Engineering a nanobody against an HPt domain

A histidine gives this target its name. The target is a histidine-containing phosphotransfer (HPt) domain protein from Pseudomonadota, a member of a family that passes phosphoryl groups along signalling relays. The binder is a nanobody of 126 residues, whose loops CDR1, CDR2 and CDR3 are available to meet the target's helices.

The target sequence is: MKGAVDLDHLCRYTGGDEALNAEVLKLFDDQVTDMVGRLNAVLDARDAKSWRQITHTLKGAARGIGAFKFADMAAAAEPIDLISDRMSAAAAIENLTTTSAEVRSFIRDYLARAS

The starting nanobody is: QVQLVESGGGLVQAGDSLRLSCAASGRTSSLKGMAWFRQAPGKEREFVAAIILAIGLGYYADSVRGRFTISKDNAKNTVNLRMNSLKSEDTAIYYCAADDNSVFGPHYEEEDFDYWGQGTQVTVSS

A model of the two together, with the target as the first chain:
Amino acid sequence: MKGAVDLDHLCRYTGGDEALNAEVLKLFDDQVTDMVGRLNAVLDARDAKSWRQITHTLKGAARGIGAFKFADMAAAAEPIDLISDRMSAAAAIENLTTTSAEVRSFIRDYLARAS
Amino acid sequence: QVQLVESGGGLVQAGDSLRLSCAASGRTSSLKGMAWFRQAPGKEREFVAAIILAIGLGYYADSVRGRFTISKDNAKNTVNLRMNSLKSEDTAIYYCAADDNSVFGPHYEEEDFDYWGQGTQVTVSS
């Protein structure tokens, strides 16, 4: 569905090269699962440095490929205090998981058509 | 920490080419992206070009697309910006920037980059 990834944005930096689009989307797909998957352990350890690094990276990368809804969720998660607001951090992980699934579904559909 | 040093700036005429280099030193193995920004007199600093280091993919601001090429030299921890068909509006201080946070996508904003060089002047006379 439109909105998970803004292809016009992605094509602006790849020049519309479908092979480059696919390469960037595959890289995002592979990395996003790993990074979101780490957040529960990072929260349990109250590792604020890793939390901020992961969420900041997710935000920037998502903006880069045009996954703006996911980027907004990462931006909202970045400043959460893991010590004083564990419930908000847990909710943010759920939101990131849900929106990442939307982005990954878009990517799989895109890659299936490009083959 | 990472230190970035730009080189290759200078005075050229419109239509000329110029190559800027950015050498990274320190804990460079963690770097994920490198970029060039520029600041013209009286203007805000703006994105020019960047490269995703893991796959070597360069991307560009619309104003330089087709004229500038960013590339990396893994053997030297160096990123280059080849600037062709230079125009007077390309006159600016060019800054190298790097981040160690992202491997998967382009970053356009100053806040996405953790390390910055001192800048190198490029002046294009008409």

Residues are numbered sequentially along each chain, rather than by an antibody numbering scheme. All structures and effects described here come from computation, and none has been measured in the laboratory. Each mutant carries a single swap and is compared with the working design, the best sequence found up to that point. At first this is the starting nanobody, which has no reliably predicted position on the target.

The first mutant changes G to Y at position 58, in CDR2. On the matter of this swap, predicted binding suffers. Neither sequence settles into a dependable complex, so no lost contact can be blamed. Glycine allows tight turns and takes up almost no room, and a large ring may disturb the loop on either count. The working design keeps G58.

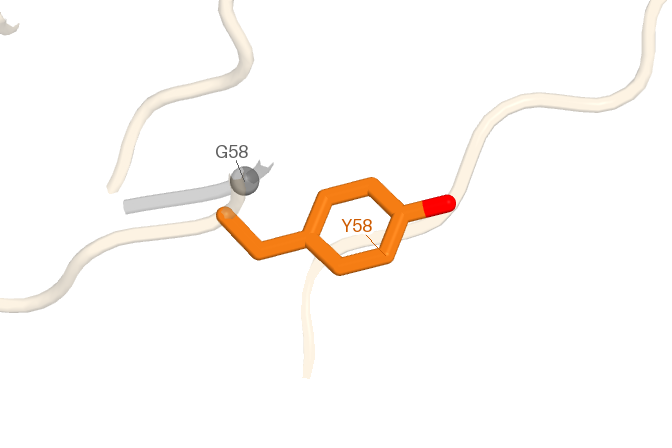
G to Y at position 58, with no target residue near enough to draw; close-ups show the old side chain in gray, the new one in orange and target residues in blue. In every panel, a dashed line is a polar contact in that particular model; the text goes by what most predictions agree on, which may be fewer bonds.

Changing G to Y at position 105, in CDR3, has no appreciable effect on predicted binding. Tyrosine offers a broad surface and a hydroxyl that can form hydrogen bonds, but the placement of the nanobody remains as uncertain with it as without it. The swap is not kept.

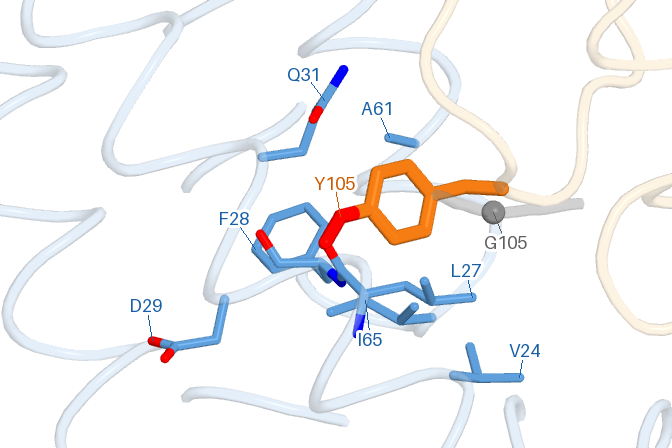
G to Y at position 105, with target residues including V24, L27, F28 and I65.

With F to R installed at position 104, also in CDR3, the nanobody is expected to prove an inferior binder. A hydrophobic ring gives way to a long, positively charged side chain that is costly to bury. That cost may contribute, but neither model is firm enough to supply contacts that explain the decline. F104 stays.

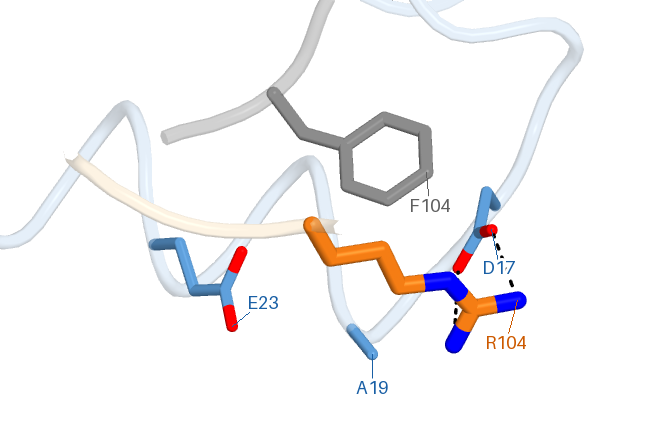
F to R at position 104, with the old binder laid onto the new pose, near target D17, A19 and E23.

There is reason to expect that V to Y at position 103 makes binding neither stronger nor weaker. This CDR3 residue grows from a small branched group into an aromatic ring, yet no reliable interface appears before or after. The working design retains V103.

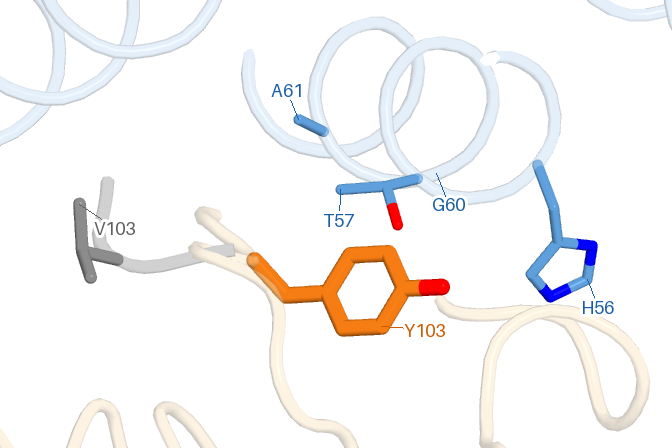
V to Y at position 103, with the old binder laid onto the new pose, near target H56, T57, G60 and A61.

Introduced into CDR2, G to V at position 58 gives a predicted affinity that is compromised. Again there are no trustworthy contacts to compare. Valine and tyrosine differ greatly in size but both do worse than glycine, which suggests that the loop needs glycine's backbone freedom or has no space for a side chain. G58 remains.

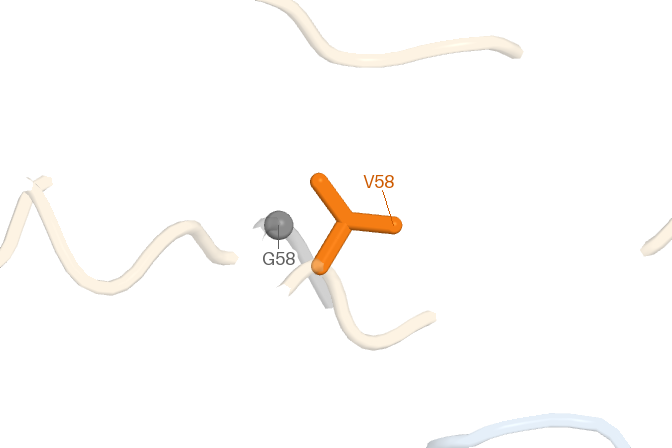
G to V at position 58, with no target residue within drawing distance.

Modelled binding by the mutant with P to Q at position 106 resembles that of the working design. Glutamine releases the constraint that proline's ring places on the CDR3 backbone and adds a polar amide. The complex is poorly defined either way, and the swap is set aside.

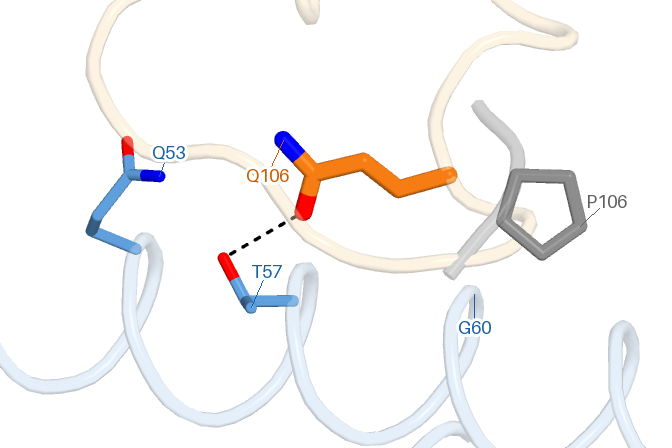
P to Q at position 106, with the old binder laid onto the new pose, near target Q53, T57 and G60.

As for V to F at position 103, predicted binding is unaffected. Phenylalanine supplies the ring of tyrosine without the hydroxyl, and it likewise leaves the nanobody without a definite seat. Aromatic bulk at this CDR3 position is apparently not enough to organize an interface, and V103 stays.

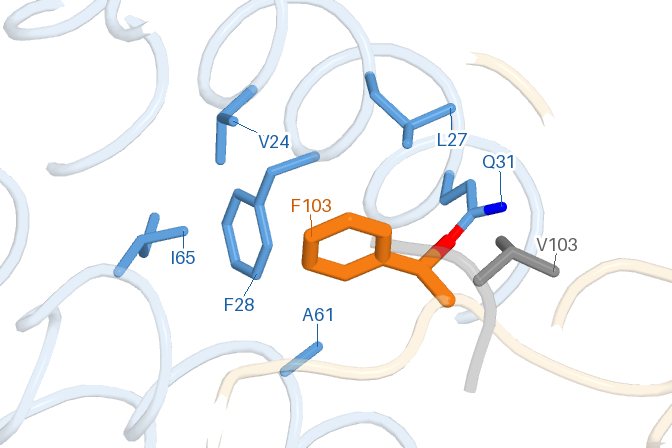
V to F at position 103, with target residues including V24, L27, F28 and A61.

Swapping P to S at position 106 makes no real difference to computed binding. Serine is smaller than glutamine, but it too frees the CDR3 backbone without producing dependable contacts. A tie between two uncertain complexes says little about what a residue would do in a well-formed one. P106 is retained.

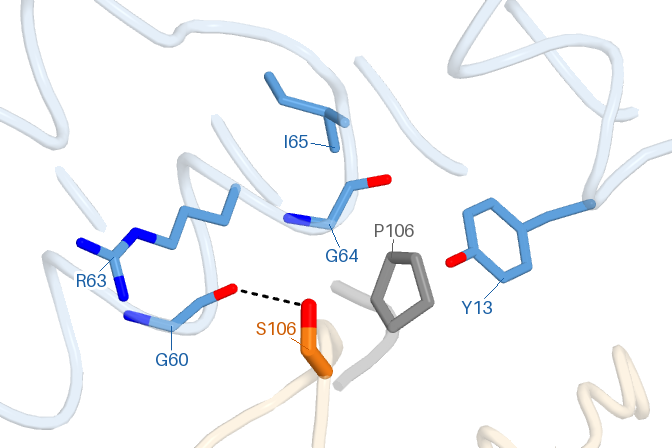
P to S at position 106, with target Y13, G60, R63, G64 and I65.

With F to N in place at position 104, the nanobody is predicted to be an equivalent binder. The CDR3 ring is replaced by a short, neutral amide, and neither version docks convincingly. Since asparagine is tolerated, simple loss of the ring is unlikely to account for the arginine result. The working design is unchanged.

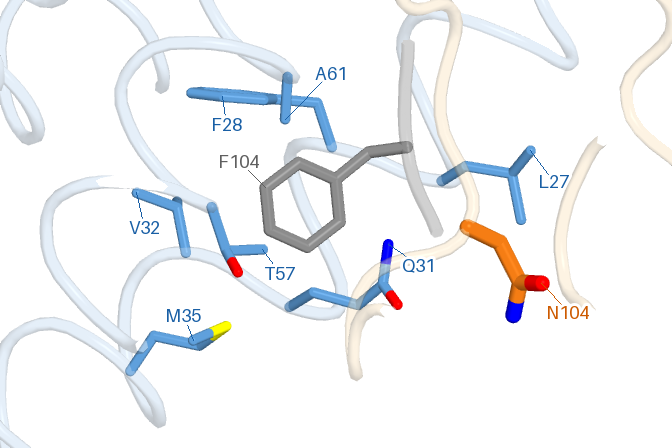
F to N at position 104, with target residues including L27, F28, Q31 and A61.

We can expect F to T at position 104 to leave binding about where it is. Threonine, like asparagine, is small and uncharged, and it gives no reliable contacts. In this background the penalty for arginine may therefore reflect its charge or length. F104 is kept.

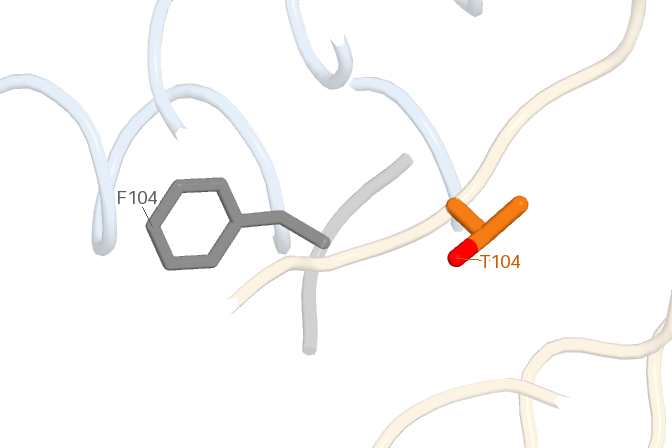
F to T at position 104, with the old binder laid onto the new pose and no target residue close enough to draw.

Introduced into CDR3, H to Q at position 107 gives a computed affinity that is conserved. The two side chains are of broadly similar size, and both can donate and accept hydrogen bonds. Neither has an identifiable partner, because the complex is still unresolved. The starting sequence continues as the working design.

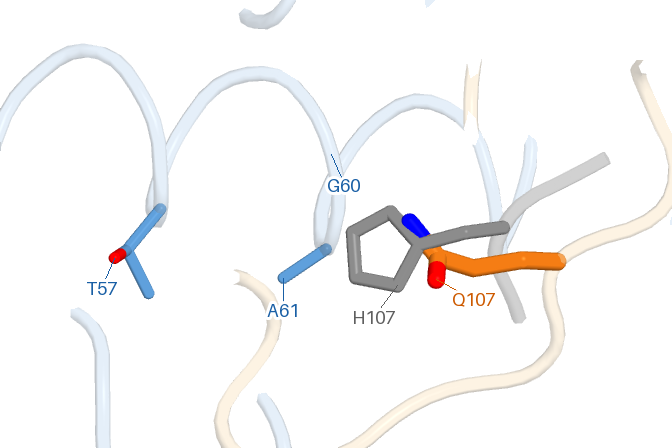
H to Q at position 107, with target T57, G60 and A61.

Predicted binding by the mutant with S to P at position 102 far surpasses that of the working design. With serine in this CDR3 position the nanobody has no settled placement, whereas with proline it takes up a defined one. P102 itself only grazes target Q31, too slight a contact to explain so large a gain. A more plausible inference is that proline, whose ring restricts backbone rotation, holds CDR3 in a shape that presents neighbouring side chains to the target. A residue can thus matter greatly while contributing little surface of its own. This mutant becomes the working design.

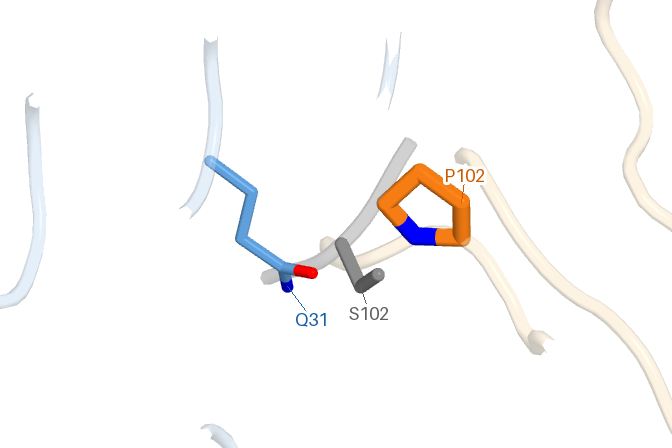
S to P at position 102, with the old binder laid onto the new pose, beside target Q31.

On the matter of F to Y at position 104, now made alongside P102, predicted binding suffers severely. In the working design, F104 of CDR3 nestles among target V24, L27, F28, Q31, A61 and I65, a largely hydrophobic pocket between helices. With tyrosine, the complex can no longer be placed with confidence. The only addition is a hydroxyl, so the pocket probably lacks either room for it or a partner to replace the water it must shed. The milder results for asparagine and threonine came from a background with no defined interface to lose. F104 stays.

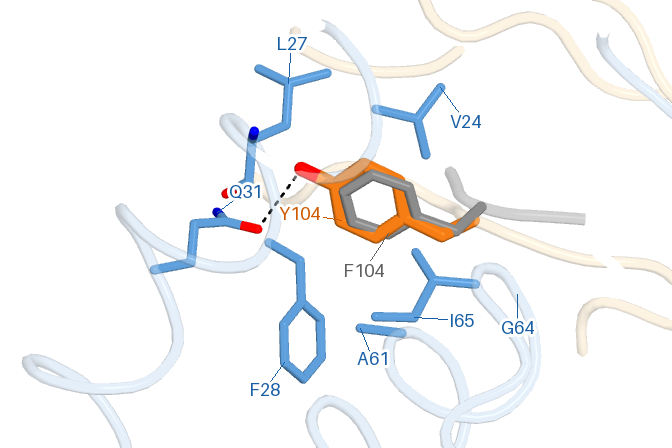
F to Y at position 104, among target residues including V24, L27, F28, A61 and I65.

Changing H to Y at position 107 improves predicted binding. The histidine in this CDR3 position makes no persistent contact with the target. Tyrosine lies against target H9, G60, R63 and G64 and forms a hydrogen bond to target Y13. Glycines leave an open patch on a helix, where a flat ring can approach the backbone closely, and tyrosine's greater length probably lets it cover that patch while reaching a polar partner. The swap joins P102 in the working design.

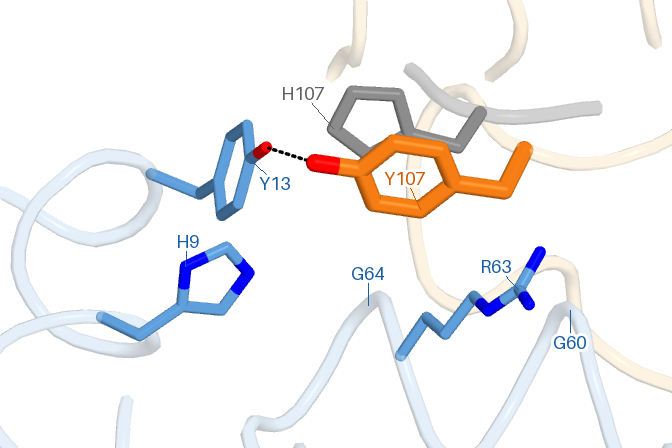
H to Y at position 107, with target H9, Y13, G60, R63 and G64.

With F to G installed at position 104, the nanobody is expected to prove a far inferior binder. The packing of F104 against target V24, L27, F28, Q31, A61 and I65 is lost, and no reliable complex remains. Glycine would leave the pocket empty and may also loosen CDR3. Together with the tyrosine mutant, this suggests that the docked nanobody needs a side chain that fills the pocket and is nonpolar to its tip. The working design keeps F104.

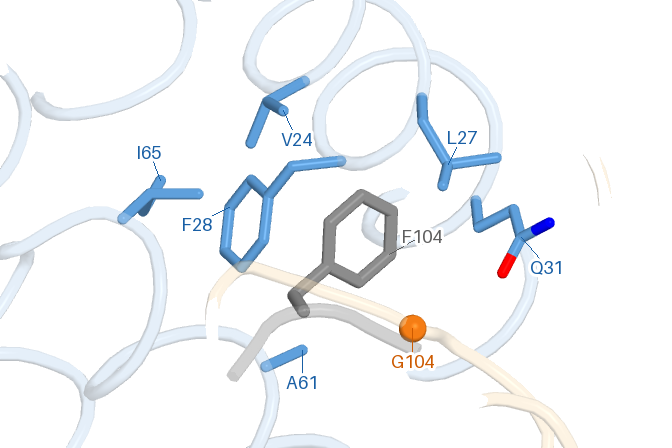
F to G at position 104, with target V24, L27, F28, Q31, A61 and I65.

There is reason to expect that Y to R at position 107 makes binding much weaker. Y107 rests on target H9, G60, R63 and G64 and hydrogen bonds to Y13, while the arginine mutant has no dependable pose. Lost contacts are unlikely to be the whole explanation, since the nanobody could dock with a histidine that made no steady ones. Arginine may be actively unfavorable, bringing a positive charge close to target R63. Y107 is retained.

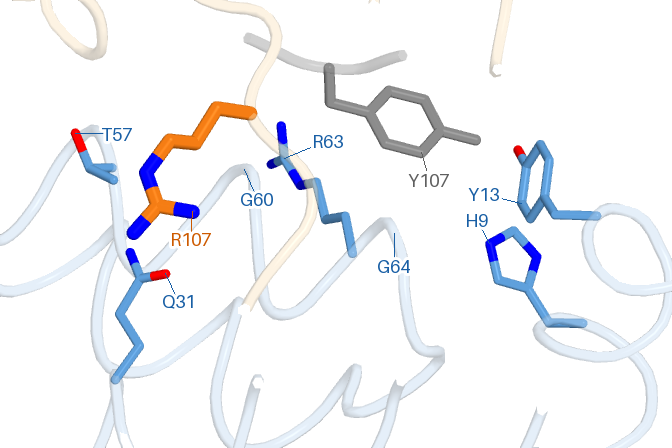
Y to R at position 107, with the mutant laid onto the earlier design's pose, near target residues including H9, Y13, R63 and G64.

Introduced into CDR2, I to N at position 55 gives a predicted affinity that is badly compromised. I55 presses against target L20 and E23, and with asparagine the complex becomes uncertain. Isoleucine suits the leucine and can also cover the hydrocarbon stem of the glutamate. Asparagine is similar in length but polar, so hydrophobic packing appears to be what this position provides. I55 stays.

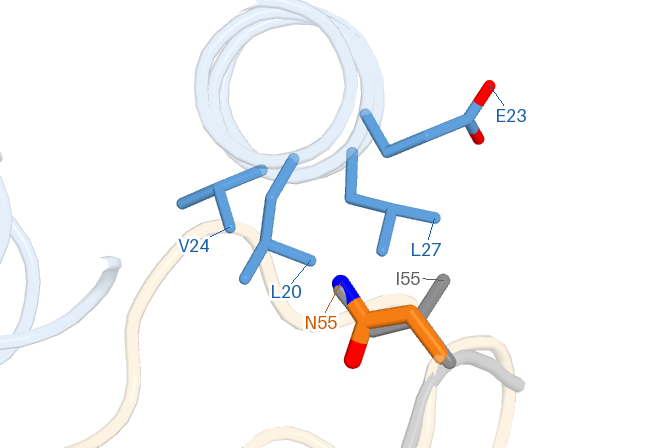
I to N at position 55, with the mutant laid onto the earlier design's pose, near target L20, E23, V24 and L27.

Modelled binding by the mutant with E to Q at position 109 is much like that of the working design. Both versions of this CDR3 residue lie against target H56 and hydrogen bond to it. Glutamine preserves the shape of glutamate while removing its charge, so the contact seems not to require a negative charge. With no gain to adopt, E109 is kept.

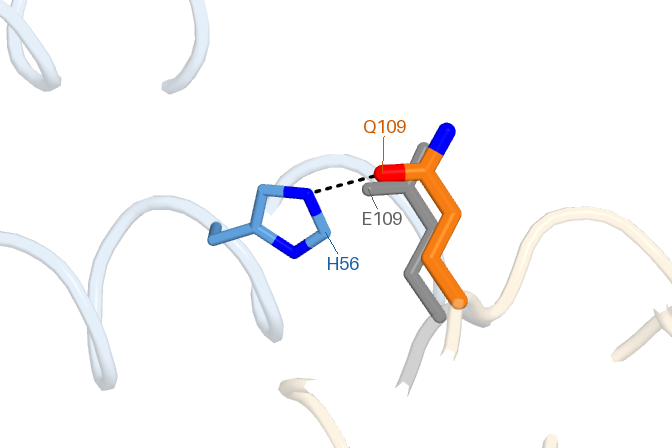
E to Q at position 109, beside target H56.

The best design overall carries two swaps, S to P at position 102 and H to Y at position 107. It is predicted to bind far better than the starting nanobody, and its interface is modelled with confidence.

Its sequence is: QVQLVESGGGLVQAGDSLRLSCAASGRTSSLKGMAWFRQAPGKEREFVAAIILAIGLGYYADSVRGRFTISKDNAKNTVNLRMNSLKSEDTAIYYCAADDNPVFGPYYEEEDFDYWGQGTQVTVSS

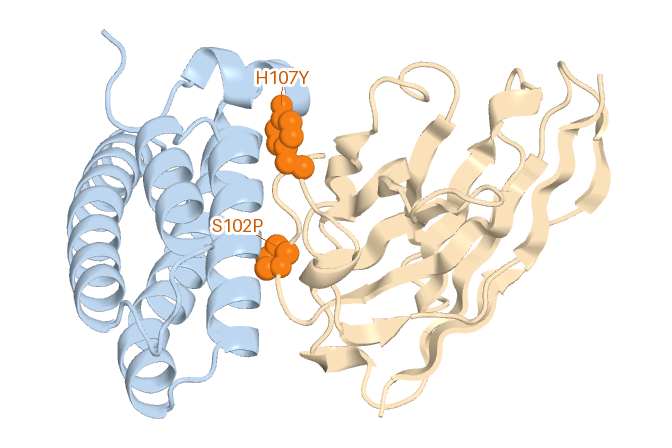
The whole final complex, with the target in pale blue, the binder in pale orange and the side chains that differ from the start as orange spheres.

Against this target, the predictions favor a CDR3 with proline at position 102, probably to set the loop's shape, and two well-matched aromatic side chains. Binder position 104 calls for phenylalanine in the pocket formed by target V24, L27, F28, Q31, A61 and I65. Position 107 calls for tyrosine, lying over target G60 and G64, touching H9 and R63, and hydrogen bonding to Y13. In CDR2, a hydrophobic side chain such as I55 is favored against target L20 and E23.

Other contacts complete the modelled interface, though no swap tests them in the docked design. Binder Y59 and P106 rest on target Y13, N101 on Q31, and Y108 on G60 and A61. Binder D112 hydrogen bonds to target T57 and E111 to H56, although E111 also lies near the like charge of target E78. Position 109 meets H56 as well, and there either glutamate or glutamine serves.

The predictions argue against adding a hydroxyl to the ring at binder position 104 or leaving its pocket empty, against arginine at 104 or 107, and against a polar residue such as asparagine at 55. On the weaker evidence of the undocked starting sequence, they also favor leaving glycine at position 58.